# Interface changes in an antibody Fv against a bacterial TfoX N-terminal domain protein

A loop phenylalanine, surrounded by side chains from both antibody chains, marks the binding site on this bacterial TfoX N-terminal domain-containing protein. All structures and changes in binding described here come from computation, and none is a laboratory measurement.

Target sequence: MSSDPGFLEYVLDQLAMGPELEHKRLFGEYGLWLDGRIVALVCDDQLLVKPTDAGRELLGGAPPEVPPYPEARGWLLVEDLDDGEALRRLLRGTAAALPVAKGRKTRR

Starting Fv: VH: QVQLVQSGAEVKKPGASVKVSCKASGYTFTKDLIHWVRQAPGQGLEWMGYIDPENGETKYNEKFRGKATMTSDTSASTAYMELSSLRSDDTAVYYCARKARGNPGLDYWGQGTTVTVSS VL: DIVMTQSPSTLSASVGDRVTITCKASQDVDILLAWYQQKPGKAPKLLISDADNLMSGVPSRFSGSGSGTEFTLTISSLQPDDFATYFCQQGYDEPLTFGQGTKLEIK

Predicted starting complex, target first:
């Protein structure tokens, strides 16, 4: 099931990150990128954040985890979309916990 | 168990058209996209486009715009692809395949439908 | 269009060998890459998605790695059932594109 464009618009409005956050349609769904790293999916009118320990902590330690497809790792389901500051901290914290985008090399 | 079952092989003359069916079972048909992929004899795989059965939205590879028409019938859990104005270089195996949400790959494929266009 | 280039085009190997197939994308596709196995007369079978996620029912001797523009599929110990053609595919941008294929043959 494709995500409603209105839902994506709501998520982007709540995040209010402007050009810092890139979004792109992924065959009926949406991917969100921060600093060249995919950090979230908008699927089935849900915001799913790429799993990191930092993200789990920012969501109170044990958020619901939903795999986008059965074989995938559980992604973090964001249940409260009305707190834009919390969403921004979550996405930025997630991006900071991921490897550098260009060249996919680990930094030290 | 997810399954996609396609209609049988077709032999057509140049200028004809053909409509390939793809019947889905084992999941909610409107939940995932149906993609179409062709494979000419001895060749690799070429993406043709998709249909979203929920709302009928289609996206076509520009190569196949005007050649392929993708539709679906939600009551029959069936996707269709019609090829018009067939030429000999349309001879190929045509696959339907499901794309699950969040999965960059095509996780279930039909068995393929061979379309042969010959004079 | 994102061009996916596989190497080698043909690979000869023996049962028990470790085999690596490489896929290079013409631009950054993040981790949005899939690997397929295809046997003659059959549809492709999805082996790996998201570069390294093994699909259900796929033997653990298959593994994937990579991100951005370079990806590998590894078979750690070839079995007779593994002789087939392998394709990579990017799911980052339209049109979806596949590598040209790597035919894995018995030596």
């Amino acid at each position: 099931m494709s995500s409603d464009p209105g839902f994506l618009e709501y998520v982007l409005d709540q995040l209010a990150m402007g050009p810092e956050l890139e979004h792109k349609r992924l065959f009926g769904e949406y991917g969100l990128w921060l600093d060249g790293r995919i950090v979230a999916l908008v699927c089935d009118d849900q915001l799913l954040v790429k799993p990191t320990d930092a993200g789990r902590e920012l969501l109170g330690g044990a958020p619901p985890e939903v795999p986008p497809y059965p074989e995938a790792r559980g992604w973090l389901l964001v249940e409260d979309l009305d707190d834009g500051e919390a969403l921004r901290r979550l996405l930025r914290g997630t991006a900071a916990a991921l490897p550098v985008a260009k060249g996919r090399k680990t930094r030290r | 168990q997810v399954q996609l079952v396609q209609s049988g092989a077709e032999v057509k003359k140049p200028g004809a058209s053909v409509k390939v069916s793809c019947k889905a079972s084992g999941y909610t048909f409107t939940k995932d996209l149906i993609h179409w992929v062709r494979q000419a004899p001895g060749q690799g795989l070429e993406w043709m486009g998709y249909i979203d059965p929920e709302n009928g939205e289609t996206k076509y590879n520009e190569k196949f715009r005007g050649k392929a028409t993708m539709t679906s019938d939600t009551s029959a859990s069936t996707a269709y692809m019609e090829l018009s104005s067939l030429r000999s270089d349309d001879t190929a195996v045509y696959y339907c395949a499901r794309k699950a949400r969040g999965n960059p790959g095509l996780d279930y494929w039909g068995q393929g439908t061979t379309v042969t266009v010959s004079s | 269009d994102i061009v996916m280039t596989q190497s080698p085009s043909t690979l000869s190997a023996s049962v028990g060998d470790r085999v690596t197939i490489t896929c290079k994308a013409s631009q950054d596709v993040d981790i949005l890459l899939a690997w397929y196995q295809q046997k003659p007369g059959k549809a492709p079978k999805l082996l790996i998605s998201d570069a390294d996620n093994l699909m259900s029912g796929v033997p653990s001797r298959f593994s994937g790695s990579g991100s951005g523009t370079e990806f590998t599929l590894t078979i750690s110990s070839l079995q007779p059932d593994d002789f087939a053609t392998y394709f990579c595919q990017q799911g980052y941008d339209e049109p979806l594109t596949f590598g040209q294929g790597t035919k894995l043959e018995i030596k």

Numbering is sequential along each chain. Antibody residues are labelled heavy or light, and all others belong to the target.

In the starting model, target Phe27 lies among heavy Leu33, His35, Tyr50 and Lys99 and light Glu94 and Leu96. Target Tyr69 meets CDR-H3 and CDR-L2, while acidic antibody residues pair with target Lys24, Arg25 and Arg104. Each design is built on, and compared with, the best sequence so far, called the parent sequence.

## Heavy Glu57Tyr/light Glu94Trp

With heavy Glu57Tyr/light Glu94Trp, predicted affinity decreases sharply. In the parent sequence, heavy Glu57 in CDR-H2 forms a salt bridge with Arg25, and light Glu94 in CDR-L3 rests against Phe27. The variant cannot be placed reliably on the target, so its contacts are unknown. Losing the charge pair or crowding Phe27 could each contribute.

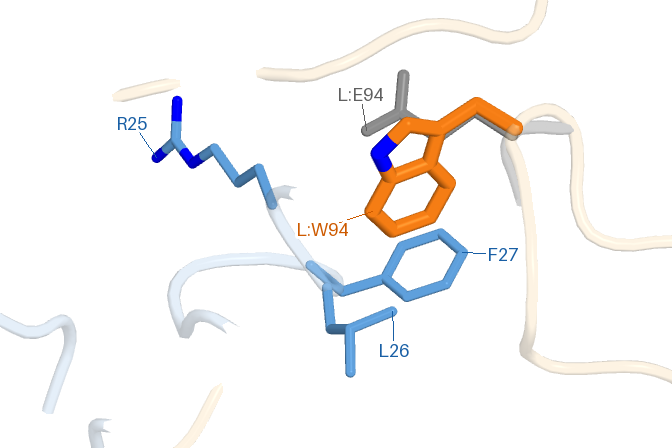
Light Glu94Trp, overlaid on the parent pose near target Arg25, Leu26 and Phe27, with the old side chain gray, the new one orange and target residues blue. Each close-up shows one of several predicted models, with close polar atoms joined by dashes; a bond that most other predictions lack is treated as absent in the text.

## Heavy Leu33Phe

Heavy Leu33Phe, in CDR-H1, leaves predicted affinity about the same. The phenylalanine keeps the leucine's contact with Phe27 and also reaches Gly28. Either hydrophobic side chain appears to suit this wall of the pocket, and the parent sequence is retained.

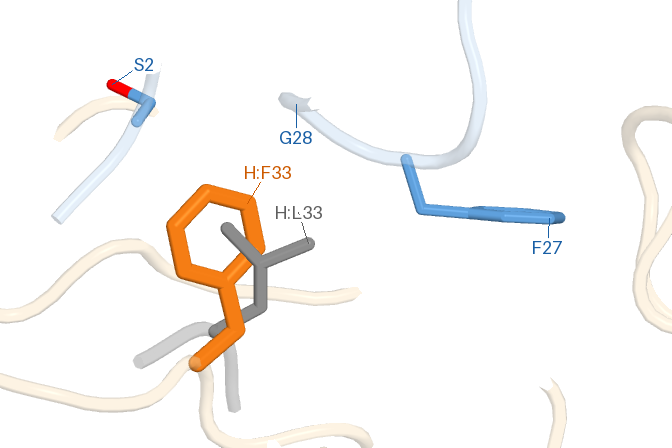
Heavy Leu33Phe beside target Ser2, Phe27 and Gly28.

## Heavy Leu33Phe/Ile34Met

Predicted affinity is essentially unchanged by heavy Leu33Phe/Ile34Met. Heavy Phe33 again lies against Phe27 and Gly28, while heavy position 34 has no consistent target contact as either isoleucine or methionine. The pair is not adopted.

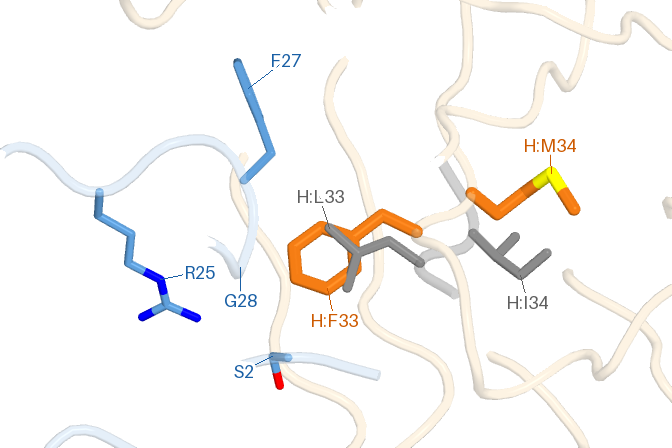
Heavy Leu33Phe/Ile34Met with target Ser2, Arg25, Phe27 and Gly28.

## Light Ile31Tyr

Light Ile31Tyr, in CDR-L1, has no appreciable effect on predicted affinity. The isoleucine only grazes Lys50, and the tyrosine finds no stable partner, so little is lost or gained. The parent sequence stands.

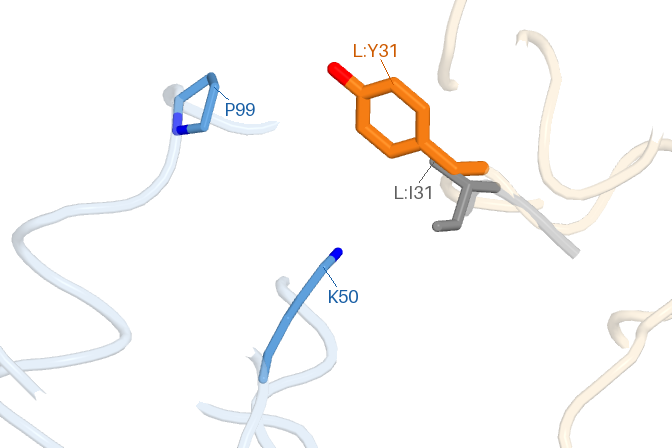
Light Ile31Tyr near target Lys50 and Pro99.

## Heavy Asn103His

Predicted affinity decreases with heavy Asn103His in CDR-H3. Both side chains contact Tyr69, but nearby heavy Arg101 loses its salt bridge with Asp44 and its contact with Cys43, meeting Glu29 instead. The histidine may alter how the loop sits, at a cost that new contacts, including a salt bridge from light Asp30 to Lys50, do not repay.

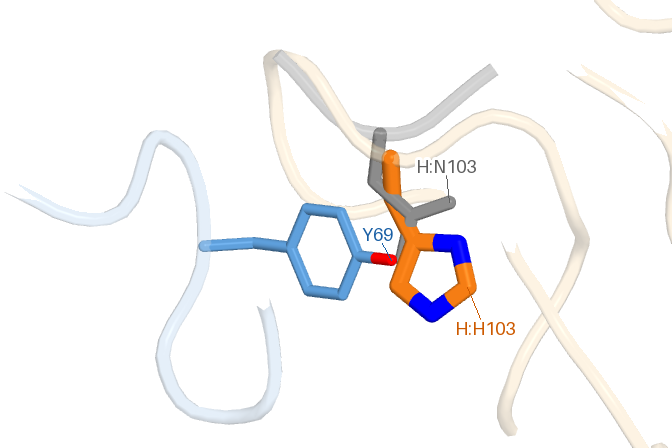
Heavy Asn103His beside target Tyr69.

## Heavy Leu33Phe/Ala100Tyr

Heavy Leu33Phe/Ala100Tyr increases predicted affinity. Heavy Ala100 in CDR-H3 only brushes Glu29 and Tyr69, whereas the tyrosine lies against Tyr69 and Pro70, two rings well suited to aromatic packing. Heavy Phe33 contacts Ser2, Phe27 and Gly28. Because heavy Leu33Phe alone is neutral, the tyrosine probably supplies the gain, although it may depend on its partner. This design becomes the parent sequence.

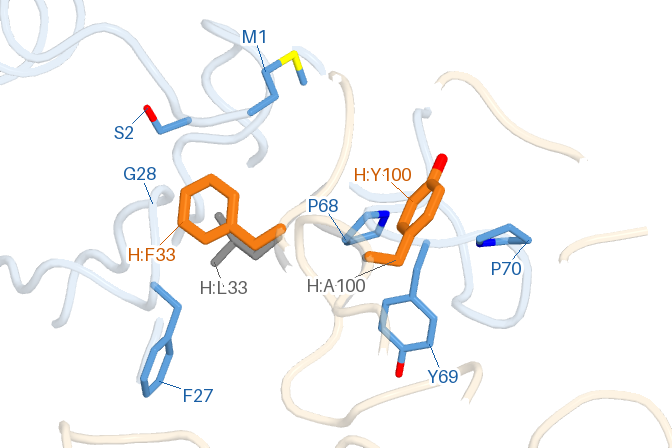
Heavy Leu33Phe/Ala100Tyr with target Ser2, Phe27, Gly28, Tyr69 and Pro70.

## Heavy Asn103His alongside heavy Phe33 and Tyr100

On the updated parent sequence, heavy Asn103His again decreases predicted affinity. The histidine leaves the asparagine's partner, Tyr69, for Leu41, Pro68 and Trp75. Heavy Tyr100 shifts from Pro70 to Pro68, light Asp50 loses its hydrogen bond to Tyr69, and light Asp28 loses its salt bridge with Arg104. The new packing seems a poor exchange for the arrangement around Tyr69.

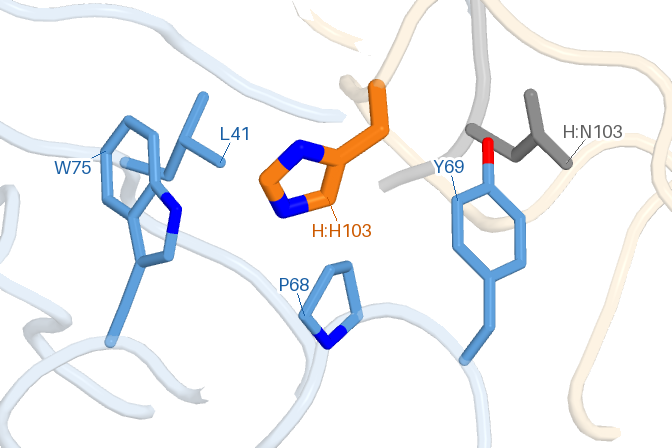
Heavy Asn103His among target Leu41, Pro68, Tyr69 and Trp75.

## Heavy Gly102Ile/Pro104Thr

Predicted affinity increases when CDR-H3 carries heavy Gly102Ile/Pro104Thr. The glycine makes only glancing contacts, while the isoleucine settles against Leu26, Glu29, Leu41, Cys43 and Pro68, a largely hydrophobic patch. Heavy Pro104 skims Tyr69, and its replacement has no persistent contact. Elsewhere, light Asp52 gains a salt bridge with Arg73.

Filling the patch is a plausible explanation, but removing the proline may also help the loop adjust, and this design does not separate the two. Both changes enter the parent sequence.

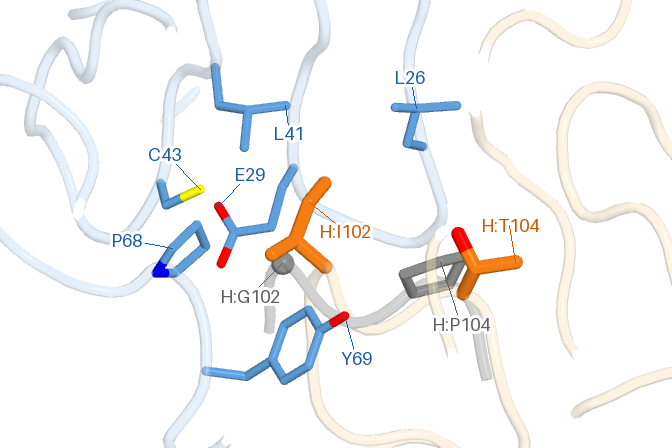
Heavy Gly102Ile/Pro104Thr with target Leu26, Glu29, Leu41, Cys43, Pro68 and Tyr69.

## Light Pro95Ala

Light Pro95Ala, in CDR-L3, increases predicted affinity. Neither residue makes a lasting target contact, but adjacent light Glu94 gains a salt bridge with Arg25 and a hydrogen bond to the Phe27 backbone. Light Asp30 also pairs with Arg104, while light Asp93 loses its salt bridge with Lys24. Releasing proline's backbone constraint may let the neighbouring glutamate approach more favorably. The change is carried forward.

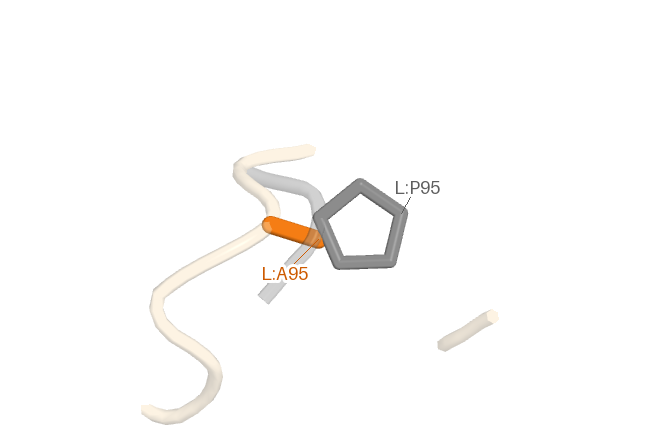
Light Pro95Ala, with no target residue close enough to be drawn.

## Heavy Asn103His/Thr104Pro

A large decrease in predicted affinity follows heavy Asn103His/Thr104Pro. The histidine keeps the asparagine's contact with Tyr69, and the restored proline adds one that the threonine lacks. However, light Ile31 loses Ile38, and light Leu32 loses Leu26 and Trp33, suggesting that a change in CDR-H3 can unseat CDR-L1. The histidine is unfavorable in earlier designs, but the proline's share is unresolved.

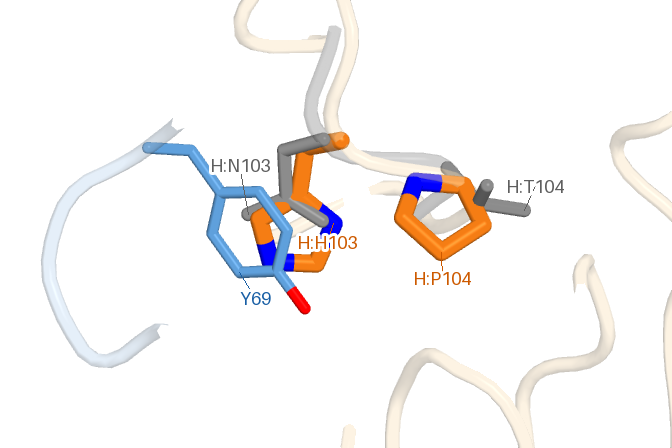
Heavy Asn103His/Thr104Pro beside target Tyr69.

## Light Ile31Tyr alongside light Ala95

Predicted affinity holds about level when light Ile31Tyr is made on the current parent sequence. Here the isoleucine contacts Ile38, and the tyrosine reaches both Ile38 and Trp75. That addition may be offset as light Asp30 and Leu32 lose Trp33 and light Ser49 loses Tyr69. The isoleucine stays.

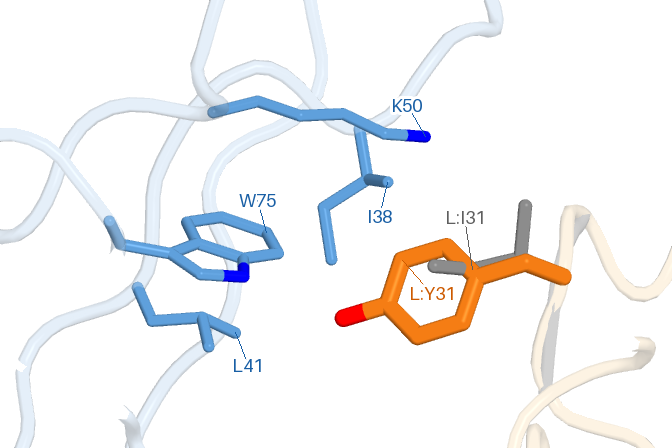
Light Ile31Tyr among target Ile38, Leu41, Lys50 and Trp75.

## Light Ser49Phe/Asp93Tyr

Light Ser49Phe/Asp93Tyr greatly decreases predicted affinity. Light Ser49, a framework residue, sits against Tyr69, and the phenylalanine extends to Glu71 and Ala72 as well. Light position 93 remains at the fringe of Lys24 and Phe27. Meanwhile, light Asn53 loses its hydrogen bond to Tyr69, heavy Ile102 loses Pro68, and light Leu32 loses Leu26. Bulk beside Tyr69 may displace these contacts, though neither change is tested alone.

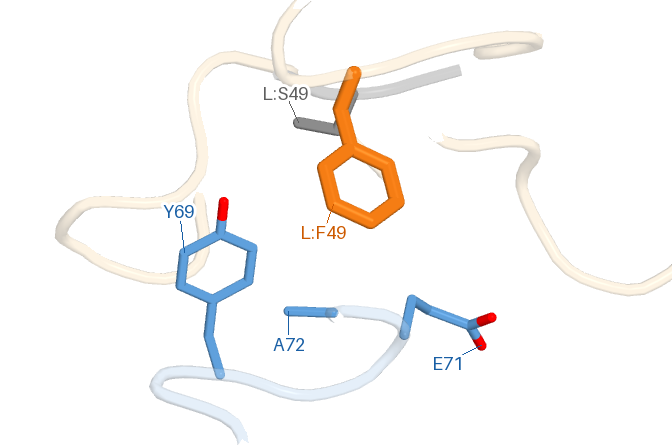
Light Ser49Phe near target Tyr69, Glu71 and Ala72.

## Light Asn53Tyr

With light Asn53Tyr in CDR-L2, predicted affinity decreases steeply. The asparagine hydrogen bonds to both Tyr69 and Arg73, whereas the tyrosine bonds to the Glu71 backbone and rests on Ala72. Light Ser49 and Met55 lose their packing, and light Tyr92 loses its backbone hydrogen bond to Lys24. The compact amide appears to fit a polar network that the longer ring cannot reproduce.

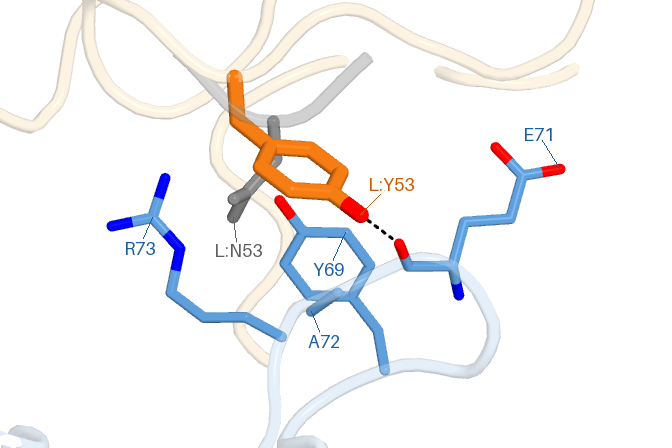
Light Asn53Tyr with target Tyr69, Glu71, Ala72 and Arg73.

## Heavy Asn103Ser/light Ser56Asp

Heavy Asn103Ser/light Ser56Asp decreases predicted affinity. Heavy Ser103 preserves contact with Tyr69. Light Asp56 in CDR-L2 touches Glu71 as the serine does, but now brings two negative charges together. Repulsion is a reasonable inference, although losing the heavy-chain amide may also matter.

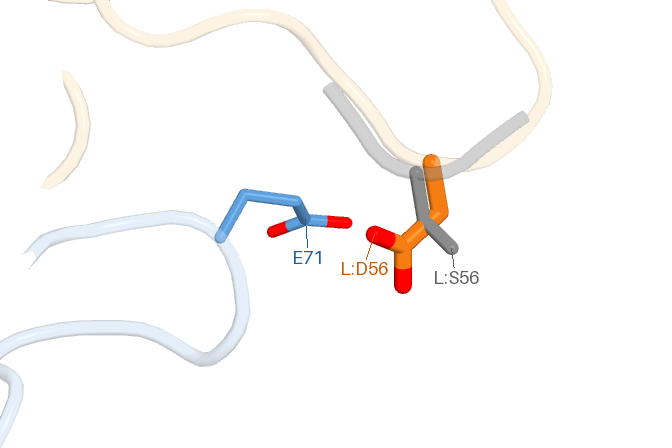
Light Ser56Asp beside target Glu71.

## Heavy Asn103His/light Met55Glu

Predicted affinity decreases strongly with heavy Asn103His/light Met55Glu. Heavy His103 still meets Tyr69, but at light position 55 in CDR-L2, packing against Glu71 gives way to a nearby like charge. Light Ser49 trades packing for a hydrogen bond at Tyr69, light Asp50 loses its packing there, and light Leu32 loses Leu26. Repulsion probably adds to the penalty seen for the histidine alone.

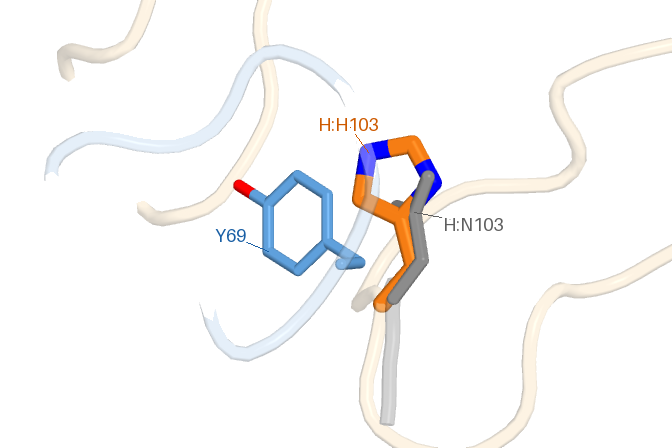
Heavy Asn103His next to target Tyr69.

## Heavy Leu33Phe/Ala100Tyr/Gly102Ile/Pro104Thr with light Pro95Ala

The best design overall carries these five changes, with a large increase in predicted affinity over the starting Fv and a confidently modelled interface.

Final Fv: VH: QVQLVQSGAEVKKPGASVKVSCKASGYTFTKDFIHWVRQAPGQGLEWMGYIDPENGETKYNEKFRGKATMTSDTSASTAYMELSSLRSDDTAVYYCARKYRINTGLDYWGQGTTVTVSS VL: DIVMTQSPSTLSASVGDRVTITCKASQDVDILLAWYQQKPGKAPKLLISDADNLMSGVPSRFSGSGSGTEFTLTISSLQPDDFATYFCQQGYDEALTFGQGTKLEIK

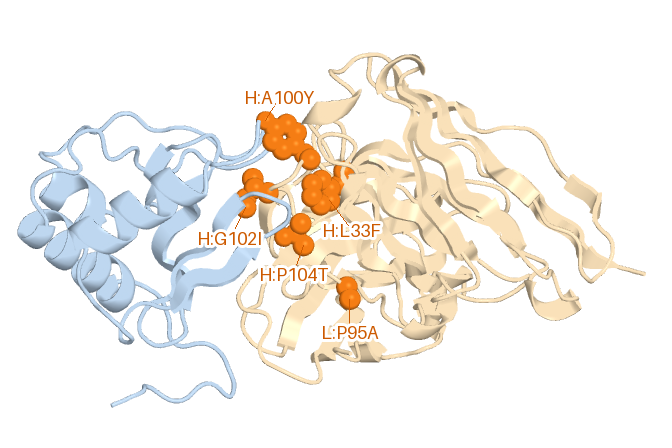
The final complex, with the target pale blue, the Fv pale orange and side chains that differ from the start as orange spheres.

## What the predictions favor

The predictions favor a binder that holds both Phe27 and Tyr69. Phe27 is enclosed by heavy positions 33, 35, 50 and 99 and light positions 94 and 96, with leucine and phenylalanine comparable at heavy 33 in the starting background. Around Tyr69, they favor an aromatic ring at heavy 100, asparagine at heavy 103, and compact hydrogen-bonding side chains at light 50 and 53. Between the two sites, a branched hydrophobic residue at heavy 102, introduced together with heavy Thr104, covers Leu26, Leu41 and Pro68.

Acidic side chains suit the target's basic residues: heavy Glu57 and light Glu94 face Arg25, light Asp28 and Asp30 face Arg104, and light Asp52 faces Arg73. Alanine is preferred to proline at light 95, apparently through its effect on neighbouring residues.

The predictions disfavor histidine at heavy 103 and tyrosine at light 53. On the weaker evidence of paired changes, they also disfavor acids at light 55 and 56, beside Glu71, and aromatic pairs at heavy 57 and light 94 or at light 49 and 93. Added bulk tends to be favored where it reaches poorly covered target surface and leaves the surrounding polar network largely intact.